# Refining a nanobody against a bacterial glutaredoxin domain

The most distinctive residue of this site is a loop cysteine flanked by a glycine and a proline, the first cysteine of a CxxC motif. It belongs to our target, a glutaredoxin domain-containing protein from bacteria.

Target sequence: MASRARGTGAAGVRSVVVYSGPGCPACGQLKTYLRRHGVAFREVDISRDPHAAEKIARRSGQMAVPQTDINGRLVVGFDRATLDRLLGIQSKGVDS

Starting nanobody: QVQLVESGGGVVQPGRSLRLSCAASGFTFSSTSMGWYRQAPGKQRELVASISSDGGTTNYADSVKGRFTISRDNSKNTMYLQMNSLKPEDTAVYYCARWPIDDRGMMFFGDYWGQGTQVTVSS

Computed backbone of the complex, before any changes:
């Protein structure tokens, strides 16, 4: 199996942007979860930035928050399984 | 059925005030964030102000900060927009909108609108 010697991977660069709105319960849960696991992020409030709201809606097909942009990949909602995988967060075993 | 009914628009002179109301029914108002949008002729609809479900968090467009105040009375299922020091550039149809919360706690935006109320600021 041939490997590519790129020298940098997604793990070496972490761009995490959380799109949120005022009074959004899942947004609060998501931010608390990321902080608990030491994940730094920028927050964009879509109620103050209609351009950002339009862009995430077009990218994901969802006019909703939260959405999390991880190295250019947009995760809709507080999808813990996907967040853990993309951010390298250790989760509990799933069998039994 | 979800209904949002705006009222309080009218024709006023520059520098005057108007208070808009948005009467809501068909959903749990007290658990829903709300917003006011406006659309002037030939322009895109823009967010004017937003308010969280408990009223504790508000946001305003830069063009209206210091002049407009959003508020809500959850006991009356009503949201308000107090518009002071009105200018000709505030002329628009004003819409209330809700940002419903689903069972995952996600907030949806831009999904539901009232019919709008016309505000005209002119001498």
């Amino acid at each position: 199996m041939a490997s590519r010697a790129r020298g940098t991977g997604a793990a070496g660069v972490r761009s995490v942007v959380v799109y949120s709105g005022p009074g959004c319960p899942a947004c609060g849960q998501l931010k608390t979860y990321l902080r608990r696991h030491g994940v730094a992020f920028r927050e964009v409030d879509i109620s103050r930035d209609p351009h950002a709201a339009e862009k995430i809606a077009r990218r994901s097909g969802q006019m909703a928050v939260p959405q999390t942009d991880i190295n250019g990949r947009l995760v809709v909602g507080f999808d813990r399984a996907t967040l853990d995988r993309l951010l390298g967060i250790q989760s509990k075993g799933v069998d039994s | 059925q979800v209904q949002l009914v705006e009222s309080g628009g009218g024709v006023v002179q520059p520098g005057r005030s108007l208070r808009l109301s948005c009467a809501a029914s068909g959903f749990t108002f007290s658990s829903t964030s709300m917003g006011w949008y406006r659309q002037a002729p030939g322009k895109q609809r823009e967010l004017v102000a937003s308010i969280s479900s408990d009223g504790g968090t508000t946001n305003y467009a830069d063009s209206v900060k210091g002049r407009f105040t959003i508020s809500r009375d959850n006991s009356k299922n009503t949201m308000y927009l107090q518009m002071n020091s009105l200018k000709p550039e505030d002329t628009a149809v004003y819409y209330c909108a809700r940002w419903p919360i689903d069972d995952r706690g996600m907030m949806f935006f831009g999904d539901y609108w009232g019919q709008g109320t016309q505000v005209t600021v002119s001498s």

Every structure and binding change here is a computational prediction rather than an observation. Residues are numbered sequentially along each chain, not by an antibody scheme.

The starting binder makes most of its contacts through CDR3, its third binding loop. Its G105, M107 and F109 form backbone-to-backbone hydrogen bonds with target A26, V65 and M63, respectively. Each mutant is made from, and compared with, the best design so far, which we call the baseline.

## G105V

At first pass, G105V is predicted to hurt binding severely. Binder G105 in CDR3 bonds to the backbone of target A26, but with valine there, no reliable pose emerges. Glycine fits tight spaces and allows unusual backbone angles, and valine may fail on either count.

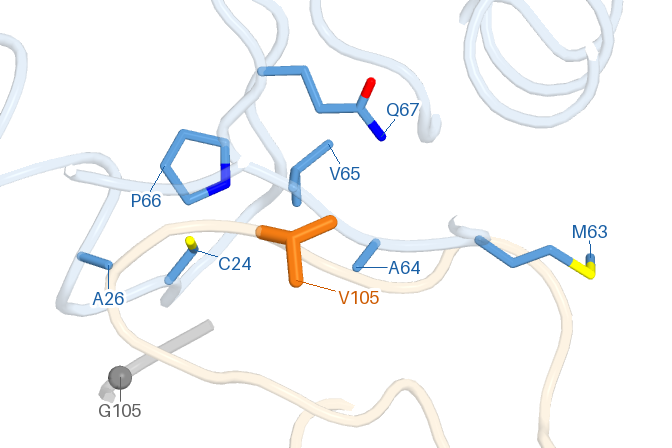
G105V laid onto the baseline pose, with the old residue gray, the new one orange, and target residues including A26 and V65 blue. Each close-up shows one of several predicted models, with close polar atoms joined by dashes; the text follows the consensus of the predictions, so the two can differ.

## S50N

Put simply, S50N is expected to leave the binder sticking about as tightly as before. Binder S50 in CDR2 only grazes target P22 and S47, whereas asparagine makes a hydrogen bond to S47. Polar groups give up water to pair with each other, which may cancel the benefit. The baseline keeps its serine.

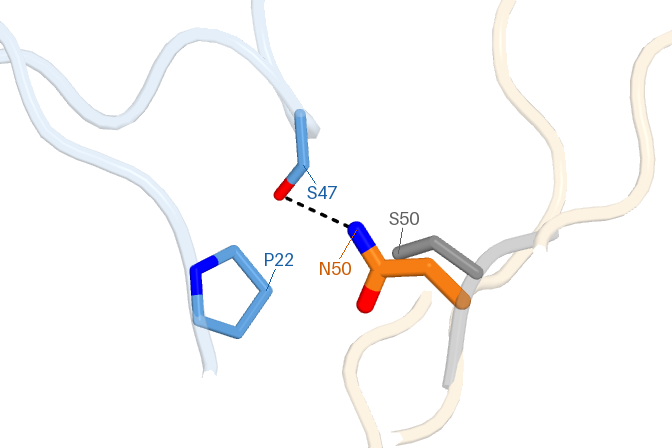
S50N beside target P22 and S47.

## M106A

The M106A mutant suffers a large loss of predicted affinity. Binder M106 in CDR3 rests against target G77, and with alanine the complex has no dependable pose. A target glycine leaves backbone open for a long side chain to cover, and alanine is probably too short to do so.

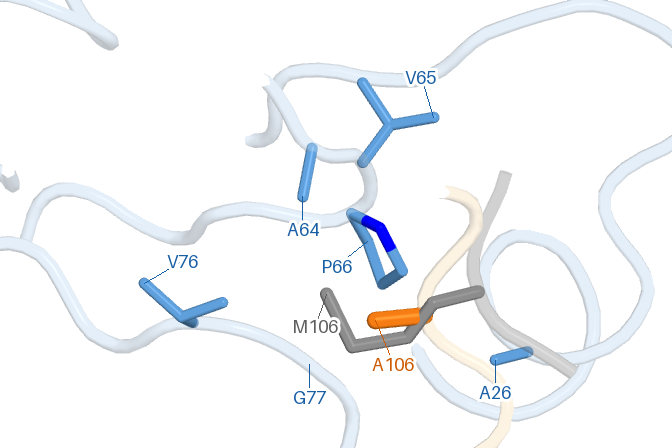
M106A with target A64, P66, V76 and G77.

## S52L

The S52L mutant is expected to bind more strongly than the baseline. Binder S52 in CDR2 has no lasting contact with the target, while leucine packs against target P22. A proline ring offers a nonpolar face, and covering it is the likely source of the gain. S52L is carried forward.

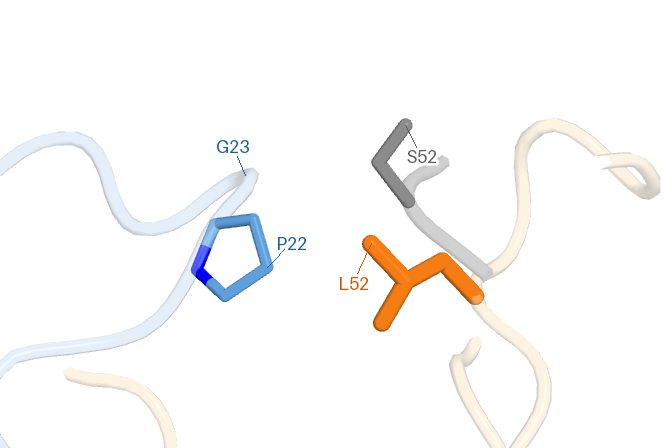
S52L next to target P22 and G23.

## N59S+M107L+F109L

On a first look, N59S+M107L+F109L is predicted to help binding. In CDR2, binder N59 packs and hydrogen-bonds with target S47, which serine merely brushes. In CDR3, L107 keeps methionine's packing on target C24 and adds packing on V65. Binder L109 retains target I46 but gives up phenylalanine's packing on A53, M63 and A64. The backbone bonds to target V65 and M63 both survive.

The leucines may fit more comfortably, but the lost contacts make the gain hard to explain, and no single replacement can take the credit. All three enter the baseline.

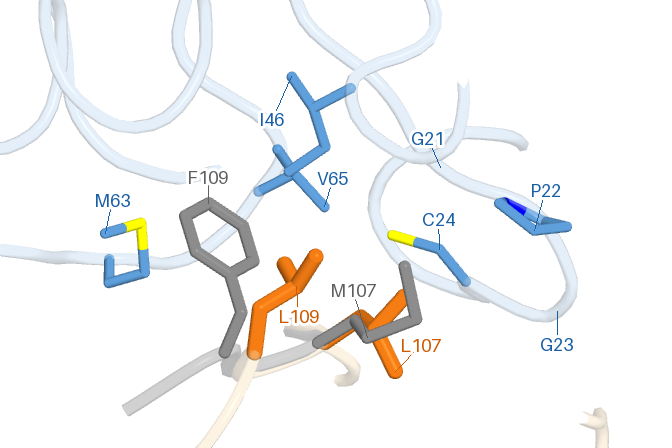
M107L+F109L with target C24, I46, M63 and V65.

## G105F

In short, G105F makes the modelled binder stick far less tightly. The glycine's backbone bond to target A26 belongs to a well-defined complex, whereas the mutant cannot be placed with confidence. There may be no room for an aromatic ring where the two backbones meet.

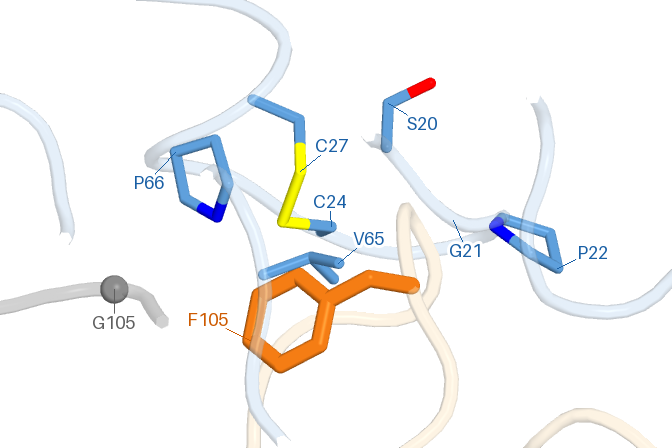
G105F superimposed on the baseline pose, near target C24, C27 and V65.

## G105K

The G105K mutant loses much of its computed affinity. Its pose is uncertain, so we cannot say what becomes of the bond to target A26. Lysine is flexible enough to bend around many obstacles, yet that apparently does not make up for losing glycine.

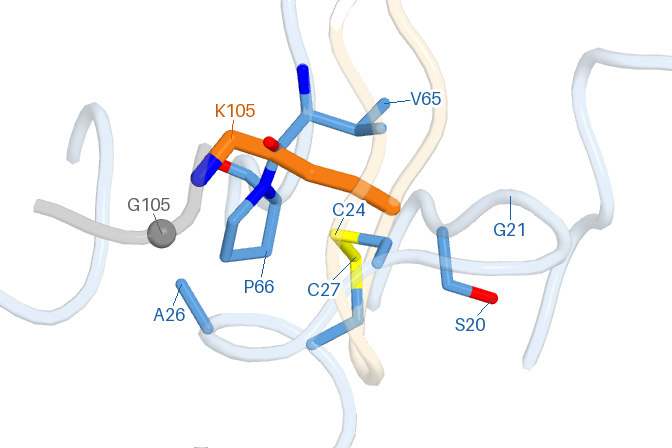
G105K overlaid on the baseline pose, with target C24, A26 and P66.

## L52D

The L52D mutant is predicted to bind more weakly than the baseline. Leucine's packing on target P22 disappears, and aspartate finds no steady partner. Elsewhere, binder Q44 gains a contact with target H51, which does not make up the difference. A carboxylate is costly to strip of water and probably suits the proline ring poorly, so leucine stays.

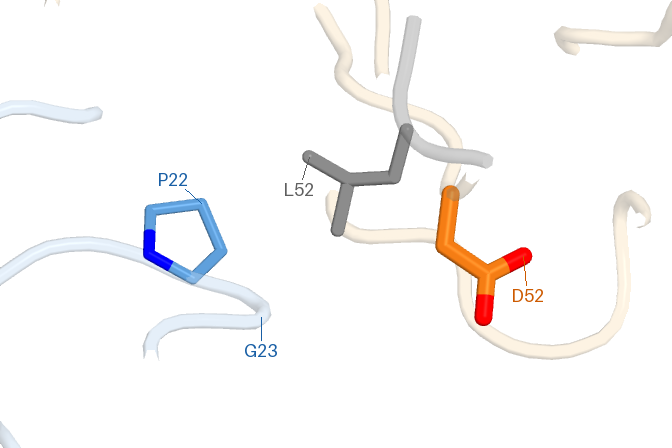
L52D beside target P22 and G23.

## G105R

The quick verdict on G105R is a large predicted drop in binding. Where glycine bonds to target A26, arginine leaves the binder without a convincing pose. Its side chain can donate several hydrogen bonds, but these presumably count for little if the loop cannot seat itself.

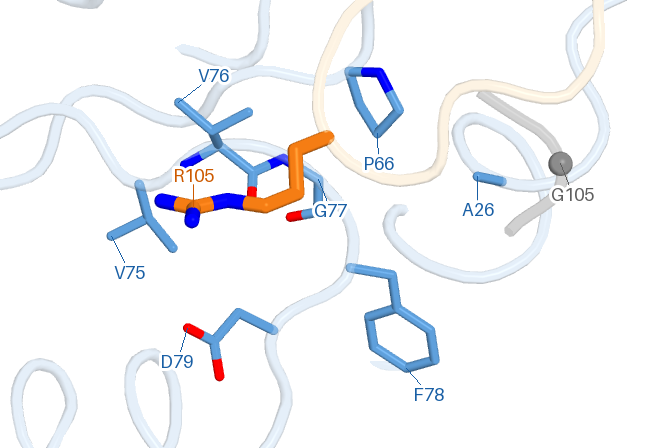
G105R placed on the baseline pose, among target A26, G77 and D79.

## M106F

Put plainly, M106F is expected to loosen the binder's hold greatly. In this baseline, binder M106 lies across target A64, V65, P66, V76 and G77. Phenylalanine keeps only G77 of these and picks up target A26, and the pose shifts. Taken with M106A, this suggests that the patch needs both reach and flexibility, so methionine remains.

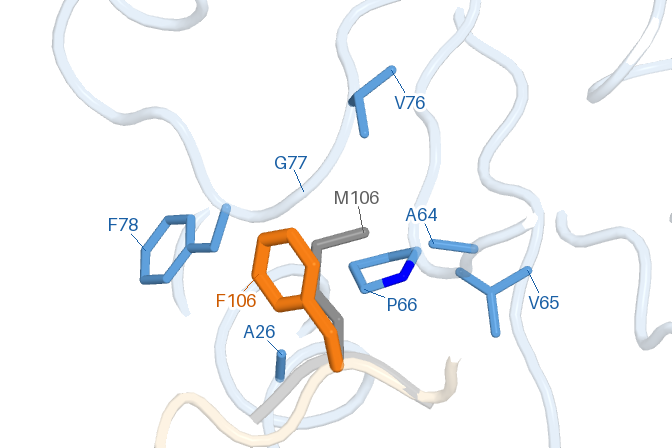
M106F with target A26, P66, V76 and G77.

## G105A

The G105A mutant loses predicted affinity by a wide margin. Alanine adds only a methyl group to the residue that bonds with target A26, yet the pose becomes unreliable. This is an informative comparison, because it suggests that any side chain is too much, whether through crowding or through backbone strain.

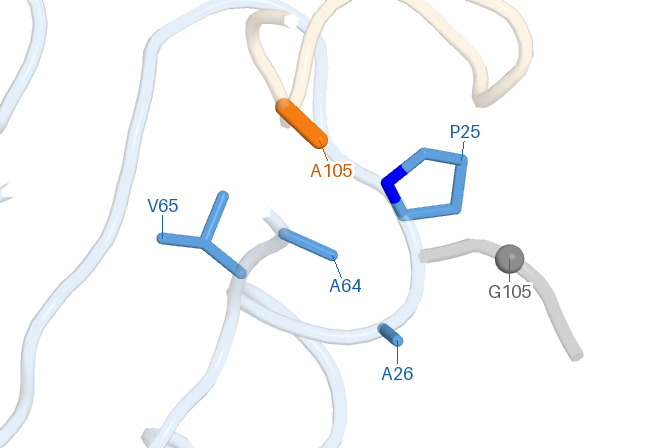
G105A laid onto the baseline pose, near target P25, A26 and V65.

## G105L

The G105L mutant is expected to bind far more weakly than the baseline. No trustworthy arrangement replaces the one in which glycine bonds to target A26. Although much of the nearby target surface is nonpolar, leucine seems to meet the same geometric limit as alanine.

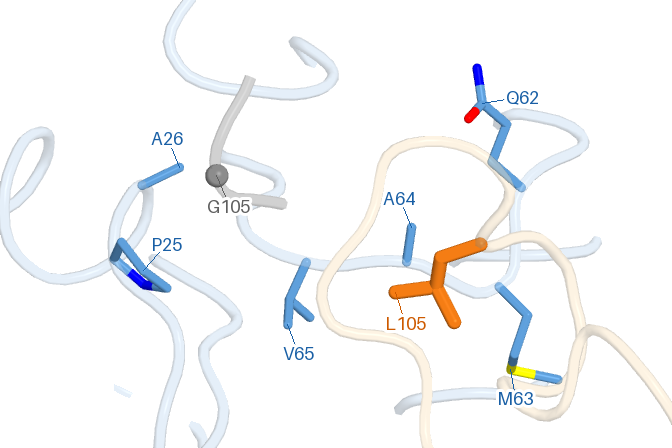
G105L superimposed on the baseline pose, with target A26, M63 and A64.

## I101F

At first pass, I101F is computed to hurt binding badly. Binder I101 in CDR3 sits against target P25, and with phenylalanine the binder's position is unresolved. Both side chains are hydrophobic, so the likely difficulty is the size and flat shape of the ring. Isoleucine is retained.

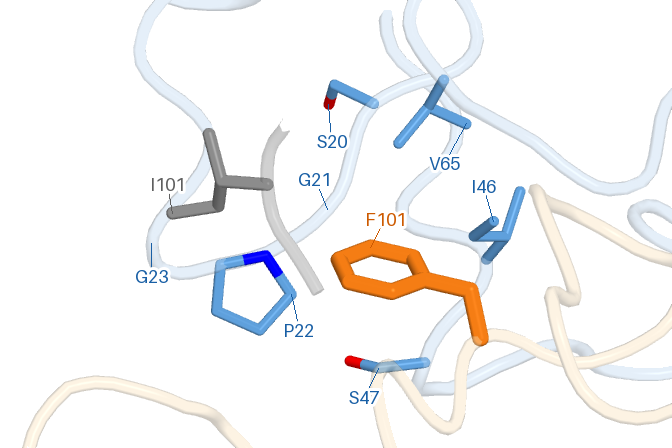
I101F overlaid on the baseline pose, near target P22, I46 and S47.

## R104P

Simply stated, R104P makes the binder stick much less tightly in the prediction. Binder R104 only skims target A26, Q29 and Q62, yet the proline mutant has no clear pose. Such light contacts hardly explain the loss. Proline restricts the backbone and removes an amide hydrogen, which may distort CDR3 just before G105.

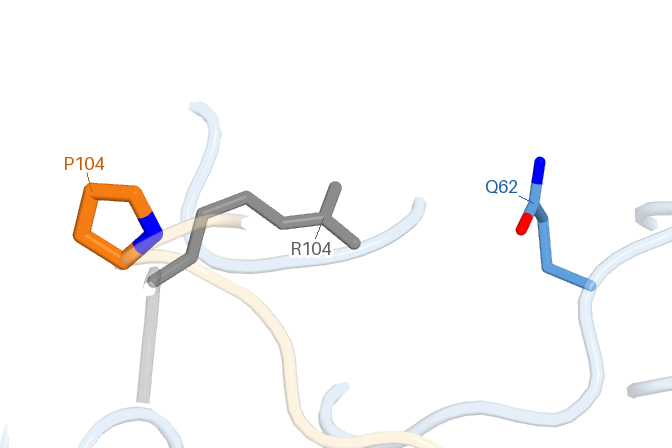
R104P beside target Q62.

## W99Y

The W99Y mutant gives up a great deal of modelled affinity. Binder W99 makes only glancing contact with target S47 in this baseline, but with tyrosine the complex is no longer well defined. The contacts do not account for this. Perhaps the larger tryptophan ring supports CDR3 from its base, and it stays in the baseline.

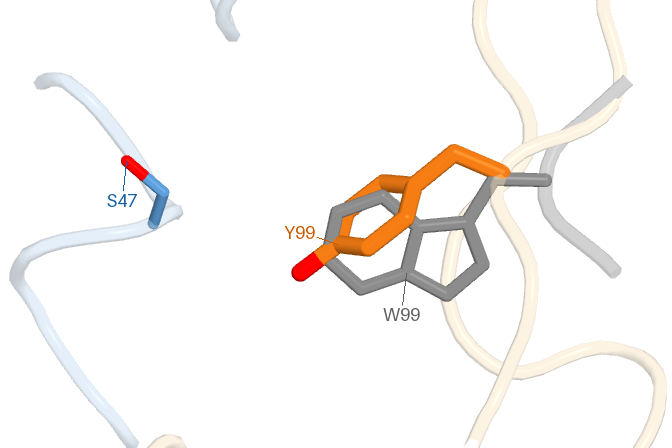
W99Y next to target S47.

## G105V on the current baseline

The G105V mutant, now carrying S52L+N59S+M107L+F109L as well, is predicted to bind far more weakly than the baseline. Once again, replacing the glycine that bonds to target A26 leaves the pose in doubt. The gains made elsewhere do not seem to relax this constraint.

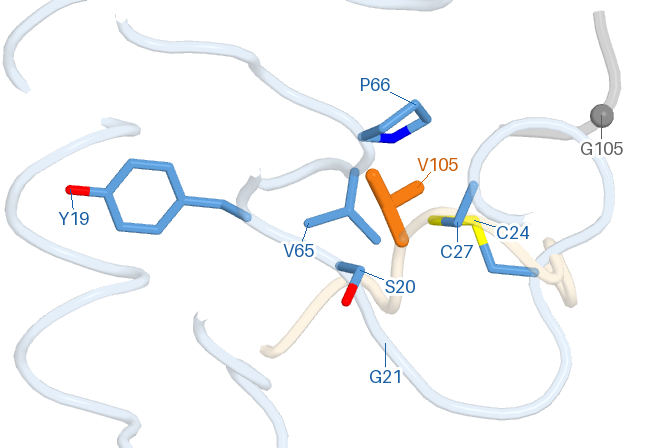
G105V placed on the baseline pose, with target C24, C27, V65 and P66.

## L109Y

On a first look, L109Y is predicted to hurt binding. Binder L109 packs on target I46 and bonds to the backbone of M63. Tyrosine keeps both, adds packing on target A53, A57, M63 and A64, and hydrogen-bonds to the A53 backbone. Binder W99 also gains contact with target I46.

These added contacts do not explain the loss, though strain or the cost of burying a hydroxyl might. A larger interface need not be a more favorable one, and leucine stays.

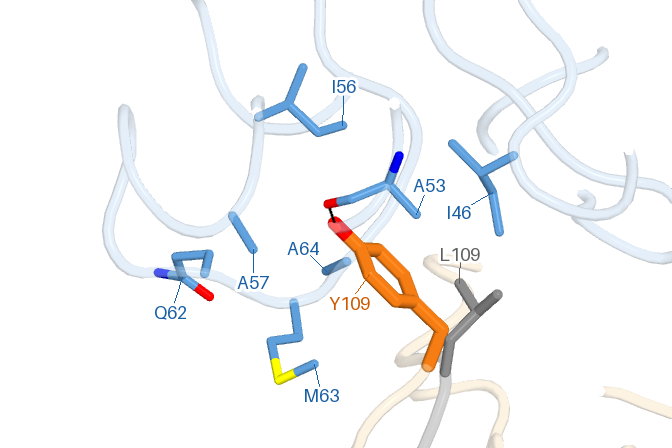
L109Y among target I46, A53, A57 and M63.

## L52T

Put simply, L52T is expected to make the binder stick more tightly. Threonine packs against target P22, as leucine does. Elsewhere, binder L47 gains a backbone-to-backbone hydrogen bond with target P50, and binder W99 packs on target I46. One reading is that threonine's methyl group, which serine and aspartate lack, still covers the proline, while its smaller size lets the binder settle better. T52 joins the baseline.

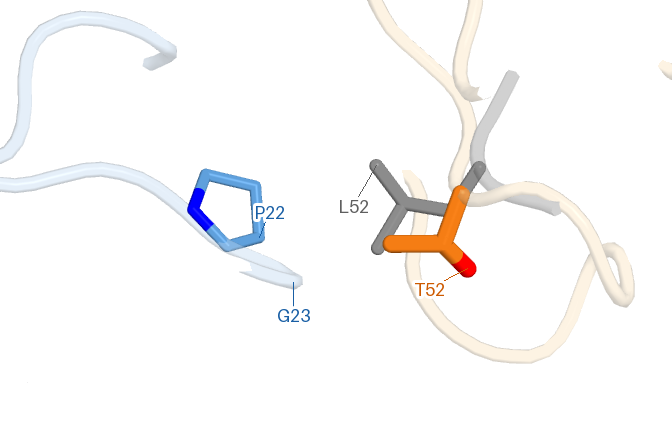
L52T with target P22 and G23.

## L109I

The L109I mutant gains predicted affinity. In this baseline, binder L109 contacts target I46 and A53. Isoleucine keeps these and the backbone bond to target M63, and also packs against M63. The two residues are isomers, so the gain probably comes from shape, with isoleucine branching closer to the backbone. The replacement is kept.

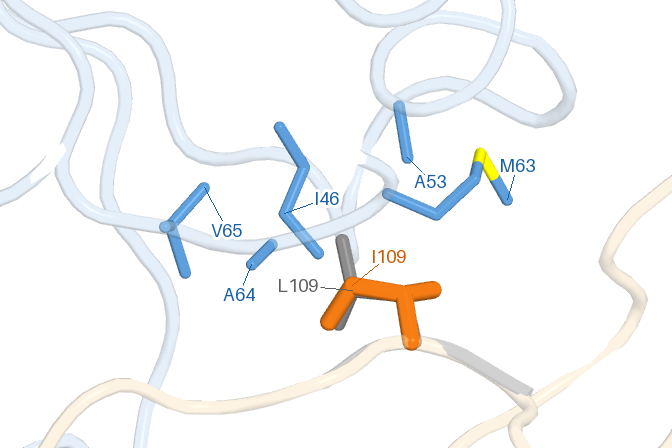
L109I among target I46, A53 and M63.

## The final design: S52T+N59S+M107L+F109I

The best design overall is predicted to bind far better than the starting nanobody, and its interface is modelled with confidence.

Final sequence: QVQLVESGGGVVQPGRSLRLSCAASGFTFSSTSMGWYRQAPGKQRELVASITSDGGTTSYADSVKGRFTISRDNSKNTMYLQMNSLKPEDTAVYYCARWPIDDRGMLFIGDYWGQGTQVTVSS

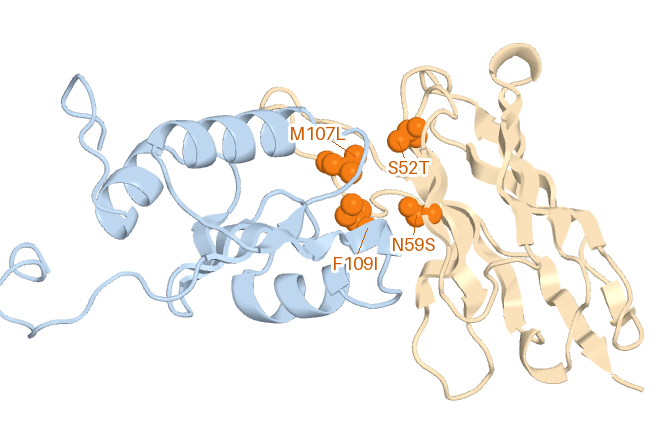
The whole final complex, with the target pale blue, the binder pale orange, and the side chains that differ from the start as orange spheres.

## What this target wants from a binder

The predictions favor a CDR3 that pairs its backbone with the target's, through binder positions 105, 107 and 109 to target A26, V65 and M63. Position 105 needs glycine, since every alternative tried, even alanine, is strongly disfavored.

Around these bonds, the predictions favor nonpolar side chains of particular shapes. The binder's long, flexible M106 covers target A64, P66 and G77. Its I101 meets target P25, and its W99 meets target I46 and S47. At binder position 109, a compact, branched isoleucine does best against target I46, A53 and M63. Binder L107 lies on target G21, C24 and V65, and binder F108 on target A64, although neither is tested in isolation.

In CDR2, position 52 favors an uncharged side chain that can pack on target P22, with threonine ahead of leucine. Binder T57 shares that proline, and binder S59 hydrogen-bonds to target S47 in the final model. From the framework, L47 bonds to the backbone of target P50, and R45 forms a salt bridge with target E54. Binder K65 lies near the like-charged target R48, a possible liability that remains untested.

The predictions argue against proline at binder position 104, aspartate at 52, alanine at 106, phenylalanine at 101 or 106, and tyrosine at 99 or 109. Overall, they favor preserving the shape of CDR3 and tuning the fit of modest side chains over adding bulk.